# Side-chain changes in a minibinder against a Stenotrophomonas CdiI-domain protein

The surface covered by the binder was a set of β-strands and their flanking loops on a CdiI immunity protein domain-containing protein from Stenotrophomonas. It mixed exposed aromatic and aliphatic side chains with charged ones, many of them acidic. None of the binders was made or assayed, and all structures and binding effects are computational predictions.

Target sequence: MKFRFDFSLFYSPTQPYGCVTGYLEMPSAPALGELVQMFGEGEDGVQLALRVDAVLEADPDQPRTLMLEDHVADGFAEAELLARCLEQVHKFFVDVY

Starting binder, 90 residues: MIEELEARLQELADQLEDMFEELAERFGATIGVKPNGLPDDAVVFVKGYENVPPEQYVEFAALMKKIRKTFYQYLTVRVKLKKAIKKAAQ

The binder's first two strands and the loop between them lay against target Arg4, Tyr23, Phe93, Asp95 and Tyr97. Its second helix ran from target Pro16, across Asp6 and Met67, to the loop bearing Asp59 and Asp61. Each trial altered the best design so far, called the reference, and was compared with it.

## Trial 1: G37E

G37E was expected to give a stronger binder. Gly37, in the binder's interstrand loop, had made no lasting contact, whereas Glu37 rested against target Tyr23. Nearby, binder Leu38 reached target Pro63 and binder Phe45 met target Phe93. The glutamate's methylene groups probably helped cover the tyrosine ring, and replacing glycine may also have steadied the loop. This design became the reference.

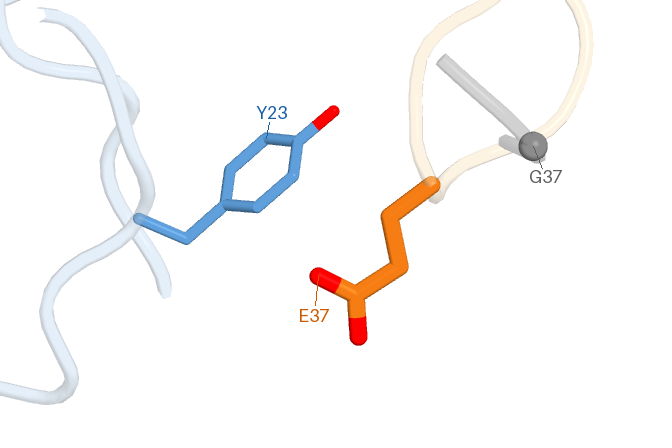
G37E beside target Tyr23, with the old side chain in gray, the new one in orange and target residues in blue. In every panel, a dashed line is a polar contact in that particular model; the description keeps to bonds found in a majority of the models.

## Trial 2: E37Y/L38K/D41W

With E37Y/L38K/D41W, the design ranked worse. Neither Tyr37 nor Lys38 kept a stable hold on the target, leaving its Tyr23 and Pro63 without those loop partners. Binder Trp41 leaned on target Arg4 but could not reproduce the aspartate's salt bridge to it, and the hydrogen bond to target Tyr23 also disappeared. The loop had evidently loosened, though no single change could be blamed. The reference was kept.

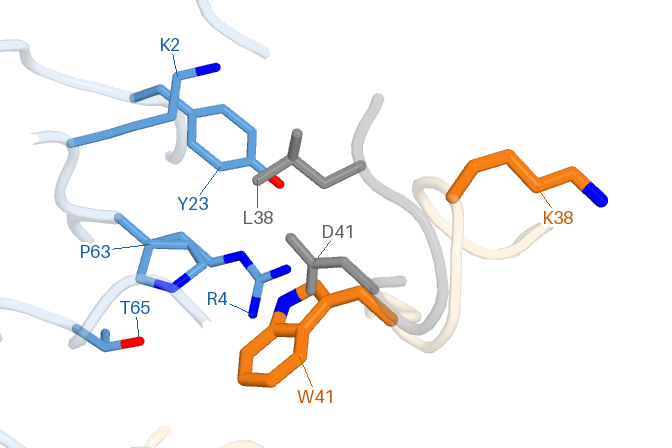
D41W and L38K with target Lys2, Arg4, Tyr23, Pro63 and Thr65.

## Trial 3: V79H

V79H made little difference to the ranking and was not adopted. Late in the binder's second helix, His79 touched target Asp59 and Gln62 as valine had, and added a hydrogen bond to target Asp61. Meanwhile, binder Thr76 lost its bond to the backbone of target Glu57, so the gain and loss may have cancelled.

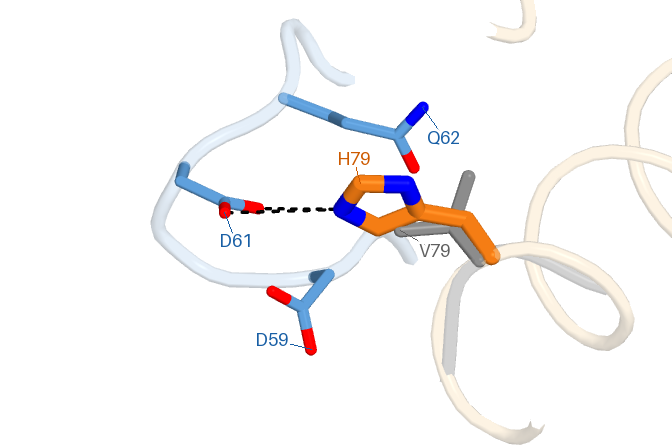
V79H with target Asp59, Asp61 and Gln62.

## Trial 4: E37L/A61M/Y72Q

E37L/A61M/Y72Q ranked far worse, and the variant could not be placed reliably on the target. In the reference, binder Glu37 had covered target Tyr23, and binder Ala61 had fitted against target Phe10 and Pro16. Binder Tyr72, in the second helix, had spanned target Arg4, Asp6, Leu56, Thr65 and Met67 while hydrogen-bonding to Asp6. Methionine may have been too large for the alanine's place, but the effects were inseparable, and all were discarded.

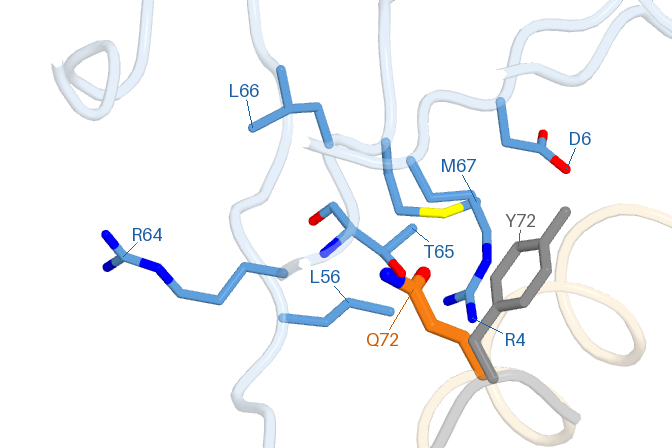
Y72Q, overlaid on the reference pose, with target Arg4, Asp6, Leu56, Thr65 and Met67 among the residues drawn.

## Trial 5: L38A

The single loop change L38A was expected to hurt binding. Ala38 still touched target Tyr23 and formed a backbone hydrogen bond to it, but no longer reached target Pro63. The longer leucine probably buried nonpolar surface between these two rings that a methyl group could not, and it was retained.

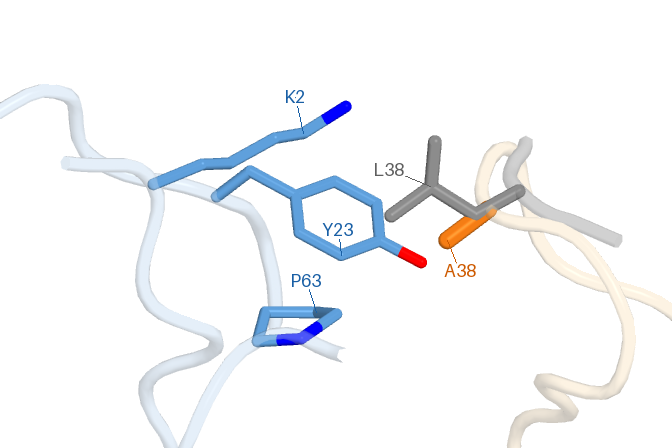
L38A with target Lys2, Tyr23 and Pro63.

## Trial 6: L38Y/R68Y/Y72V

A much weaker binder was predicted for L38Y/R68Y/Y72V, which yielded no dependable binding mode. Besides replacing Leu38 and shrinking Tyr72, it removed Arg68 from the binder's second helix. That arginine had formed a salt bridge with target Asp6, hydrogen-bonded to target Ser8 and Tyr97, and lain against target Cys19. Tyrosine could supply neither its charge nor its several donor groups, a plausible but unisolated cause. The reference stood.

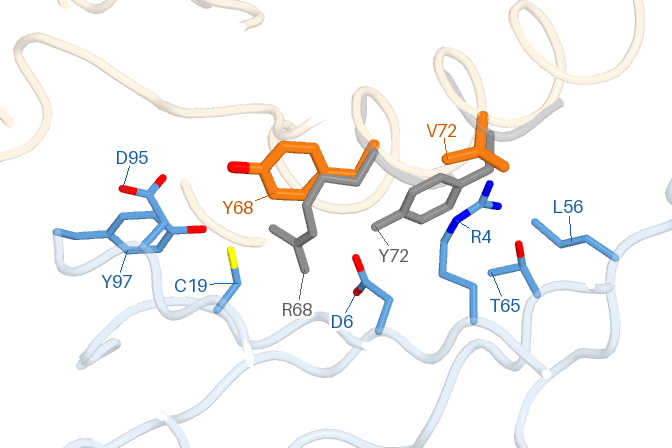
Y72V and R68Y, overlaid on the reference pose, with target Arg4, Asp6, Cys19, Leu56, Thr65, Asp95 and Tyr97.

## Trial 7: N36K/D41W/Y72A

N36K/D41W/Y72A ranked far below the reference, with no trustworthy placement, and was dropped. Binder Asn36 and Asp41 had both hydrogen-bonded to target Tyr23, while Asp41 and Tyr72 had both engaged target Arg4. Replacing them together, with only a methyl group left at position 72, probably undermined the loop and the helix at once.

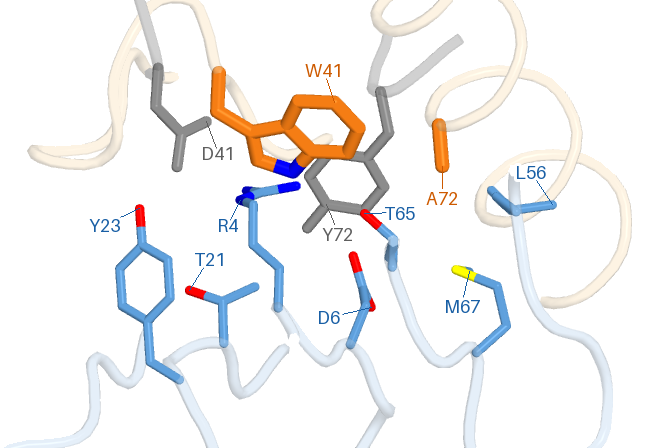
Y72A and D41W with target Arg4, Asp6, Thr21, Tyr23, Leu56, Thr65 and Met67.

## Trial 8: K65I

K65I alone was expected to weaken binding greatly, and the modelled complex became uncertain. From the binder's second helix, Lys65 had laid its aliphatic chain along target Met67, hydrogen-bonded to the backbone of target Leu68 and formed a salt bridge with target Asp70. Isoleucine offered a nonpolar surface but no charged tip, suggesting that the polar interactions were essential here. Lysine stayed.

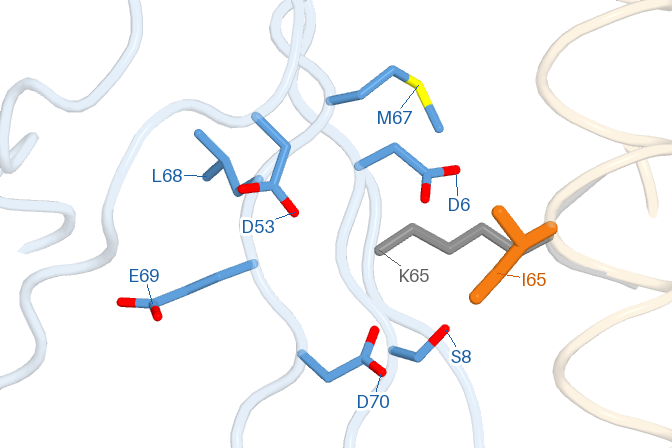
K65I, overlaid on the reference pose, with target Met67, Leu68, Asp70 and nearby residues.

## Trial 9: K65L/Y72L/T76L

The ranking fell steeply with K65L/Y72L/T76L, for which no convincing complex emerged. Leucines along the binder's helix removed the polar groups that had bonded to target Asp70 and Leu68 (from Lys65), Asp6 (from Tyr72) and the Glu57 backbone (from Thr76). Given trial 8, losing Lys65 could have been sufficient, so little was learned about the other two positions. The reference was unchanged.

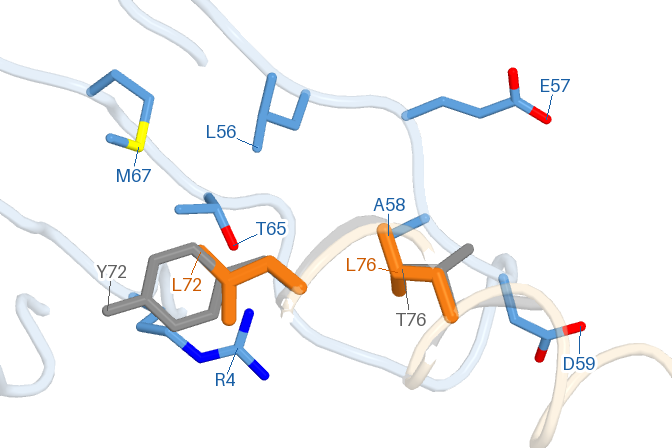
Y72L and T76L, overlaid on the reference pose, with target Arg4, Leu56, Glu57, Ala58, Asp59, Thr65 and Met67.

## Trial 10: K69R

K69R was expected to be neutral. Like the lysine before it, Arg69 in the binder's second helix lay across target Leu56 and Met67 without forming a salt bridge. Both residues presumably served through their aliphatic stems, and the change was not carried forward.

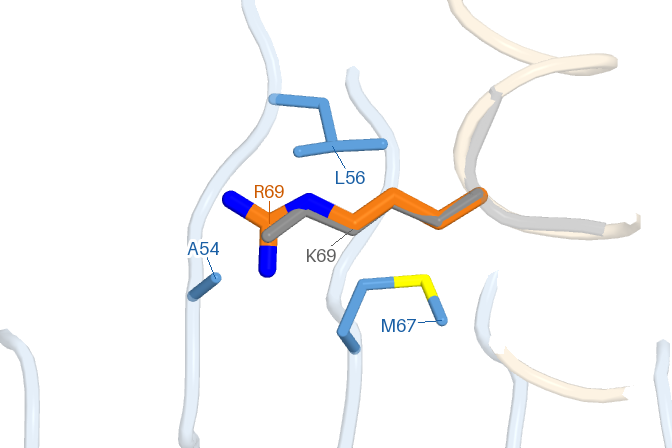
K69R with target Ala54, Leu56 and Met67.

## Trial 11: D41E/V46K/F60Y

D41E/V46K/F60Y ranked much worse and was rejected. None of the new residues held a consistent contact. Glu41 lost the aspartate's bonds to target Arg4 and Tyr23. Lys46, in the binder's second strand, lost valine's backbone hydrogen bond to target Asp95 and its contact with target Tyr97, a ring that binder Tyr60 also failed to meet. Unchanged binder Lys34 and Asn36 lost their partners too, suggesting a broad displacement.

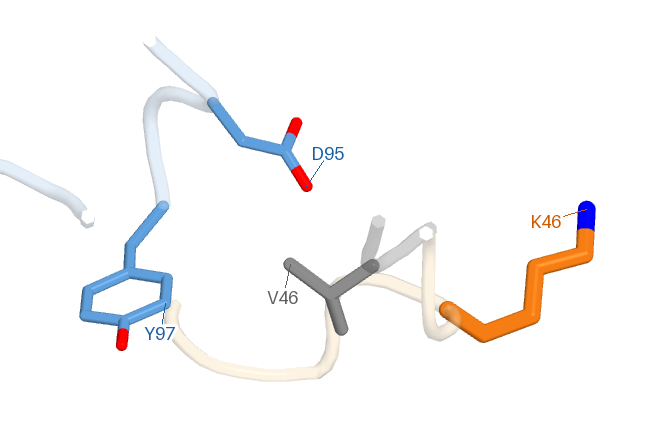
V46K with target Asp95 and Tyr97.

## Trial 12: V46R

V46R was predicted to make a far weaker binder. Arg46 gained a salt bridge to target Asp95 and a hydrogen bond to the backbone of target Val94, but gave up valine's backbone bond to Asp95 and its contact with target Tyr97. As in trial 11, binder Lys34 and Asn36 came away from target Phe93 and Tyr23. A long cationic side chain here apparently disturbed the strand's seating, at a cost the salt bridge did not repay. Valine was kept.

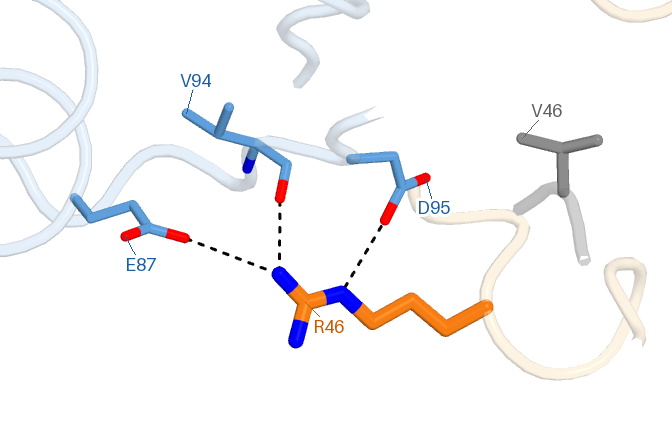
V46R, with the reference binder overlaid on the variant's pose, beside target Glu87, Val94 and Asp95.

## Trial 13: N36F/Y57G/Y72Q

N36F/Y57G/Y72Q ranked better and became the reference. In the binder's loop, Phe36 exchanged asparagine's hydrogen bond to target Tyr23 for broad contact with target Thr21, Gly22, Tyr23 and Phe93, a patch well suited to an aromatic ring. Binder Ala42 also gained a backbone hydrogen bond to target Arg4. In the helix, Gly57 only grazed target Thr14 and Pro16, the latter previously covered by tyrosine. Gln72 gave up target Asp6 and Met67, stayed against Leu56 and Thr65, and hydrogen-bonded to Arg4.

Phe36 was a plausible source of the gain, but no variant isolated it. The presence of Y72Q here also suggested that trial 4 had suffered from its other changes or their combination.

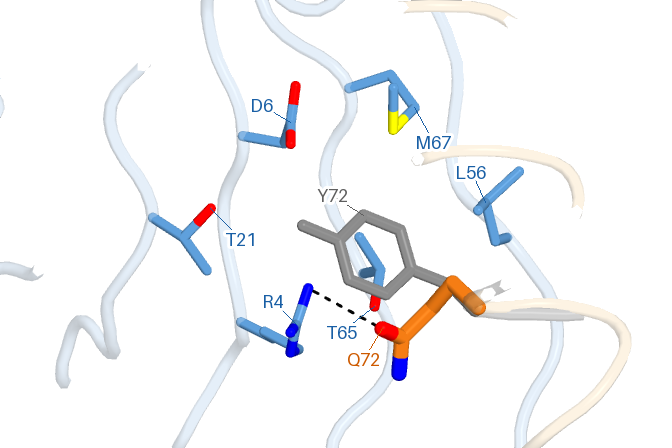
Y72Q with target Arg4, Asp6, Thr21, Leu56, Thr65 and Met67.

## Trial 14: K65R/T76H/K80R

K65R/T76H/K80R ranked level with the new reference and did not replace it. Binder Arg65 preserved lysine's interactions with target Met67, Leu68 and Asp70 and added a salt bridge to target Asp53. Further along the helix, His76 and Arg80 kept their predecessors' contacts with target Ala58 and Asp59, respectively. Position 65 thus appeared to accept another long, positive side chain.

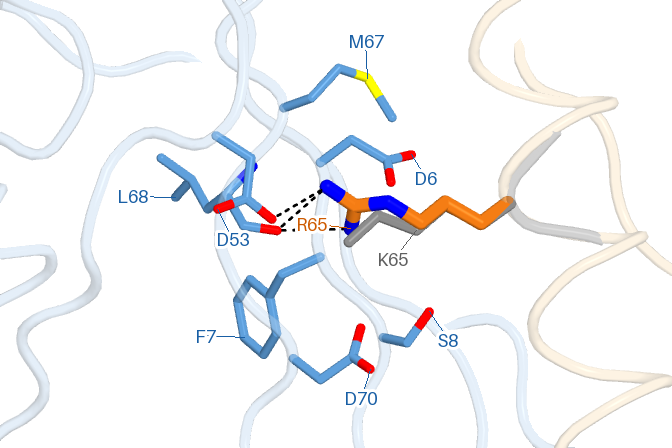
K65R with target Asp53, Met67, Leu68, Asp70 and nearby residues.

## Trial 15: F36L/K69F/K83A

Weaker binding was expected from F36L/K69F/K83A, which was set aside. Binder Leu36 touched only target Tyr23, abandoning Thr21, Gly22 and Phe93. Binder Phe69 retained the contacts with target Leu56 and Met67, but Ala83, near the helix end, lost lysine's salt bridges to target Asp59 and Asp61. Either the reduced loop coverage or the missing charge could have explained the decline.

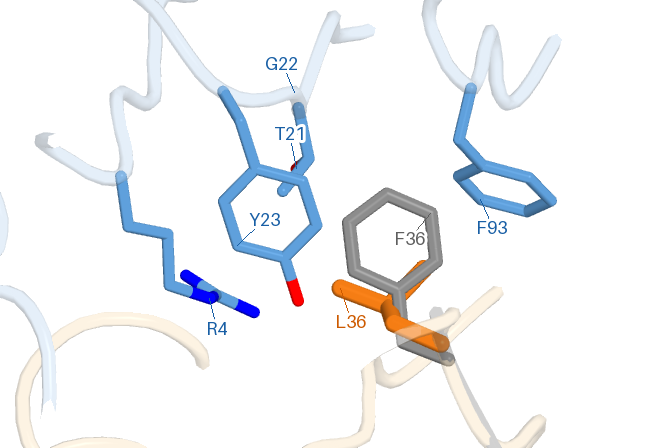
F36L with target Arg4, Thr21, Gly22, Tyr23 and Phe93.

## Trial 16: K65L

K65L ranked far worse and left the binder's position unresolved. Leucine, like isoleucine, could not replace binder Lys65 in bonding to target Asp70 and the Leu68 backbone. Because leucine suits helices well, the shared loss pointed to missing charge and reach more than to helix strain. The reference kept its lysine.

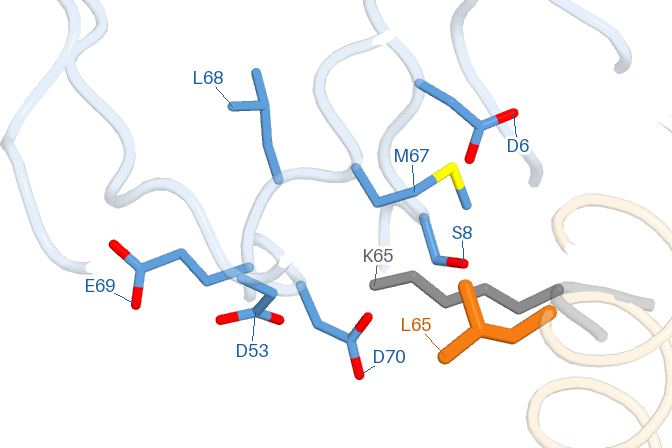
K65L, overlaid on the reference pose, with target Met67, Leu68, Asp70 and nearby residues.

## Trial 17: A42Y

A42Y left predicted binding essentially unchanged and was not adopted. This position in the binder's second strand engaged target Arg4 through a backbone hydrogen bond, which tyrosine preserved. The added ring found no target partner, probably explaining its lack of effect.

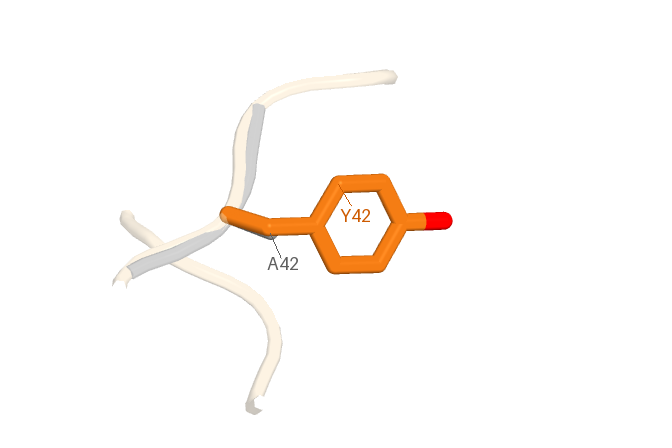
A42Y, with no target residue near enough to be drawn.

## The resulting design and the target's preferences

The best design was that of trial 13, carrying N36F/G37E/Y57G/Y72Q. It ranked better than the starting binder, and its interface was predicted with confidence.

Final sequence: MIEELEARLQELADQLEDMFEELAERFGATIGVKPFELPDDAVVFVKGYENVPPEQGVEFAALMKKIRKTFQQYLTVRVKLKKAIKKAAQ

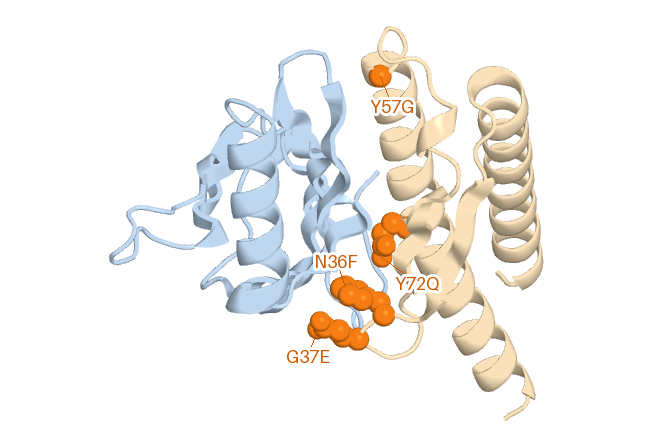
The whole final complex, with the target in pale blue, the binder in pale orange and side chains differing from the start as orange spheres.

The predictions favored a binder that covered the target's exposed rings while satisfying neighbouring charges. In the loop over target Tyr23, Glu37 outperformed glycine and Leu38 outperformed alanine. Aromatic Phe36 and short, acidic Asp41 facing target Arg4 were also favored, though only on evidence from combined changes. On the second strand, the models preferred compact Val46 against target Tyr97, with its backbone bonded to target Asp95.

On the helix, the clearest predicted need was a long, positive side chain at position 65, reaching past target Met67 to Asp70. Arg68 facing target Asp6, small Ala61 and Lys83 beside the acidic loop appeared worth keeping, although none was varied alone. Position 72 accommodated tyrosine or glutamine, both able to hydrogen-bond, while positions 42, 69 and 79 tolerated the single changes tried. The predictions argued most strongly against aliphatic replacements for Lys65 and long cationic side chains at position 46, and against adding a salt bridge at the expense of backbone pairing and existing packing.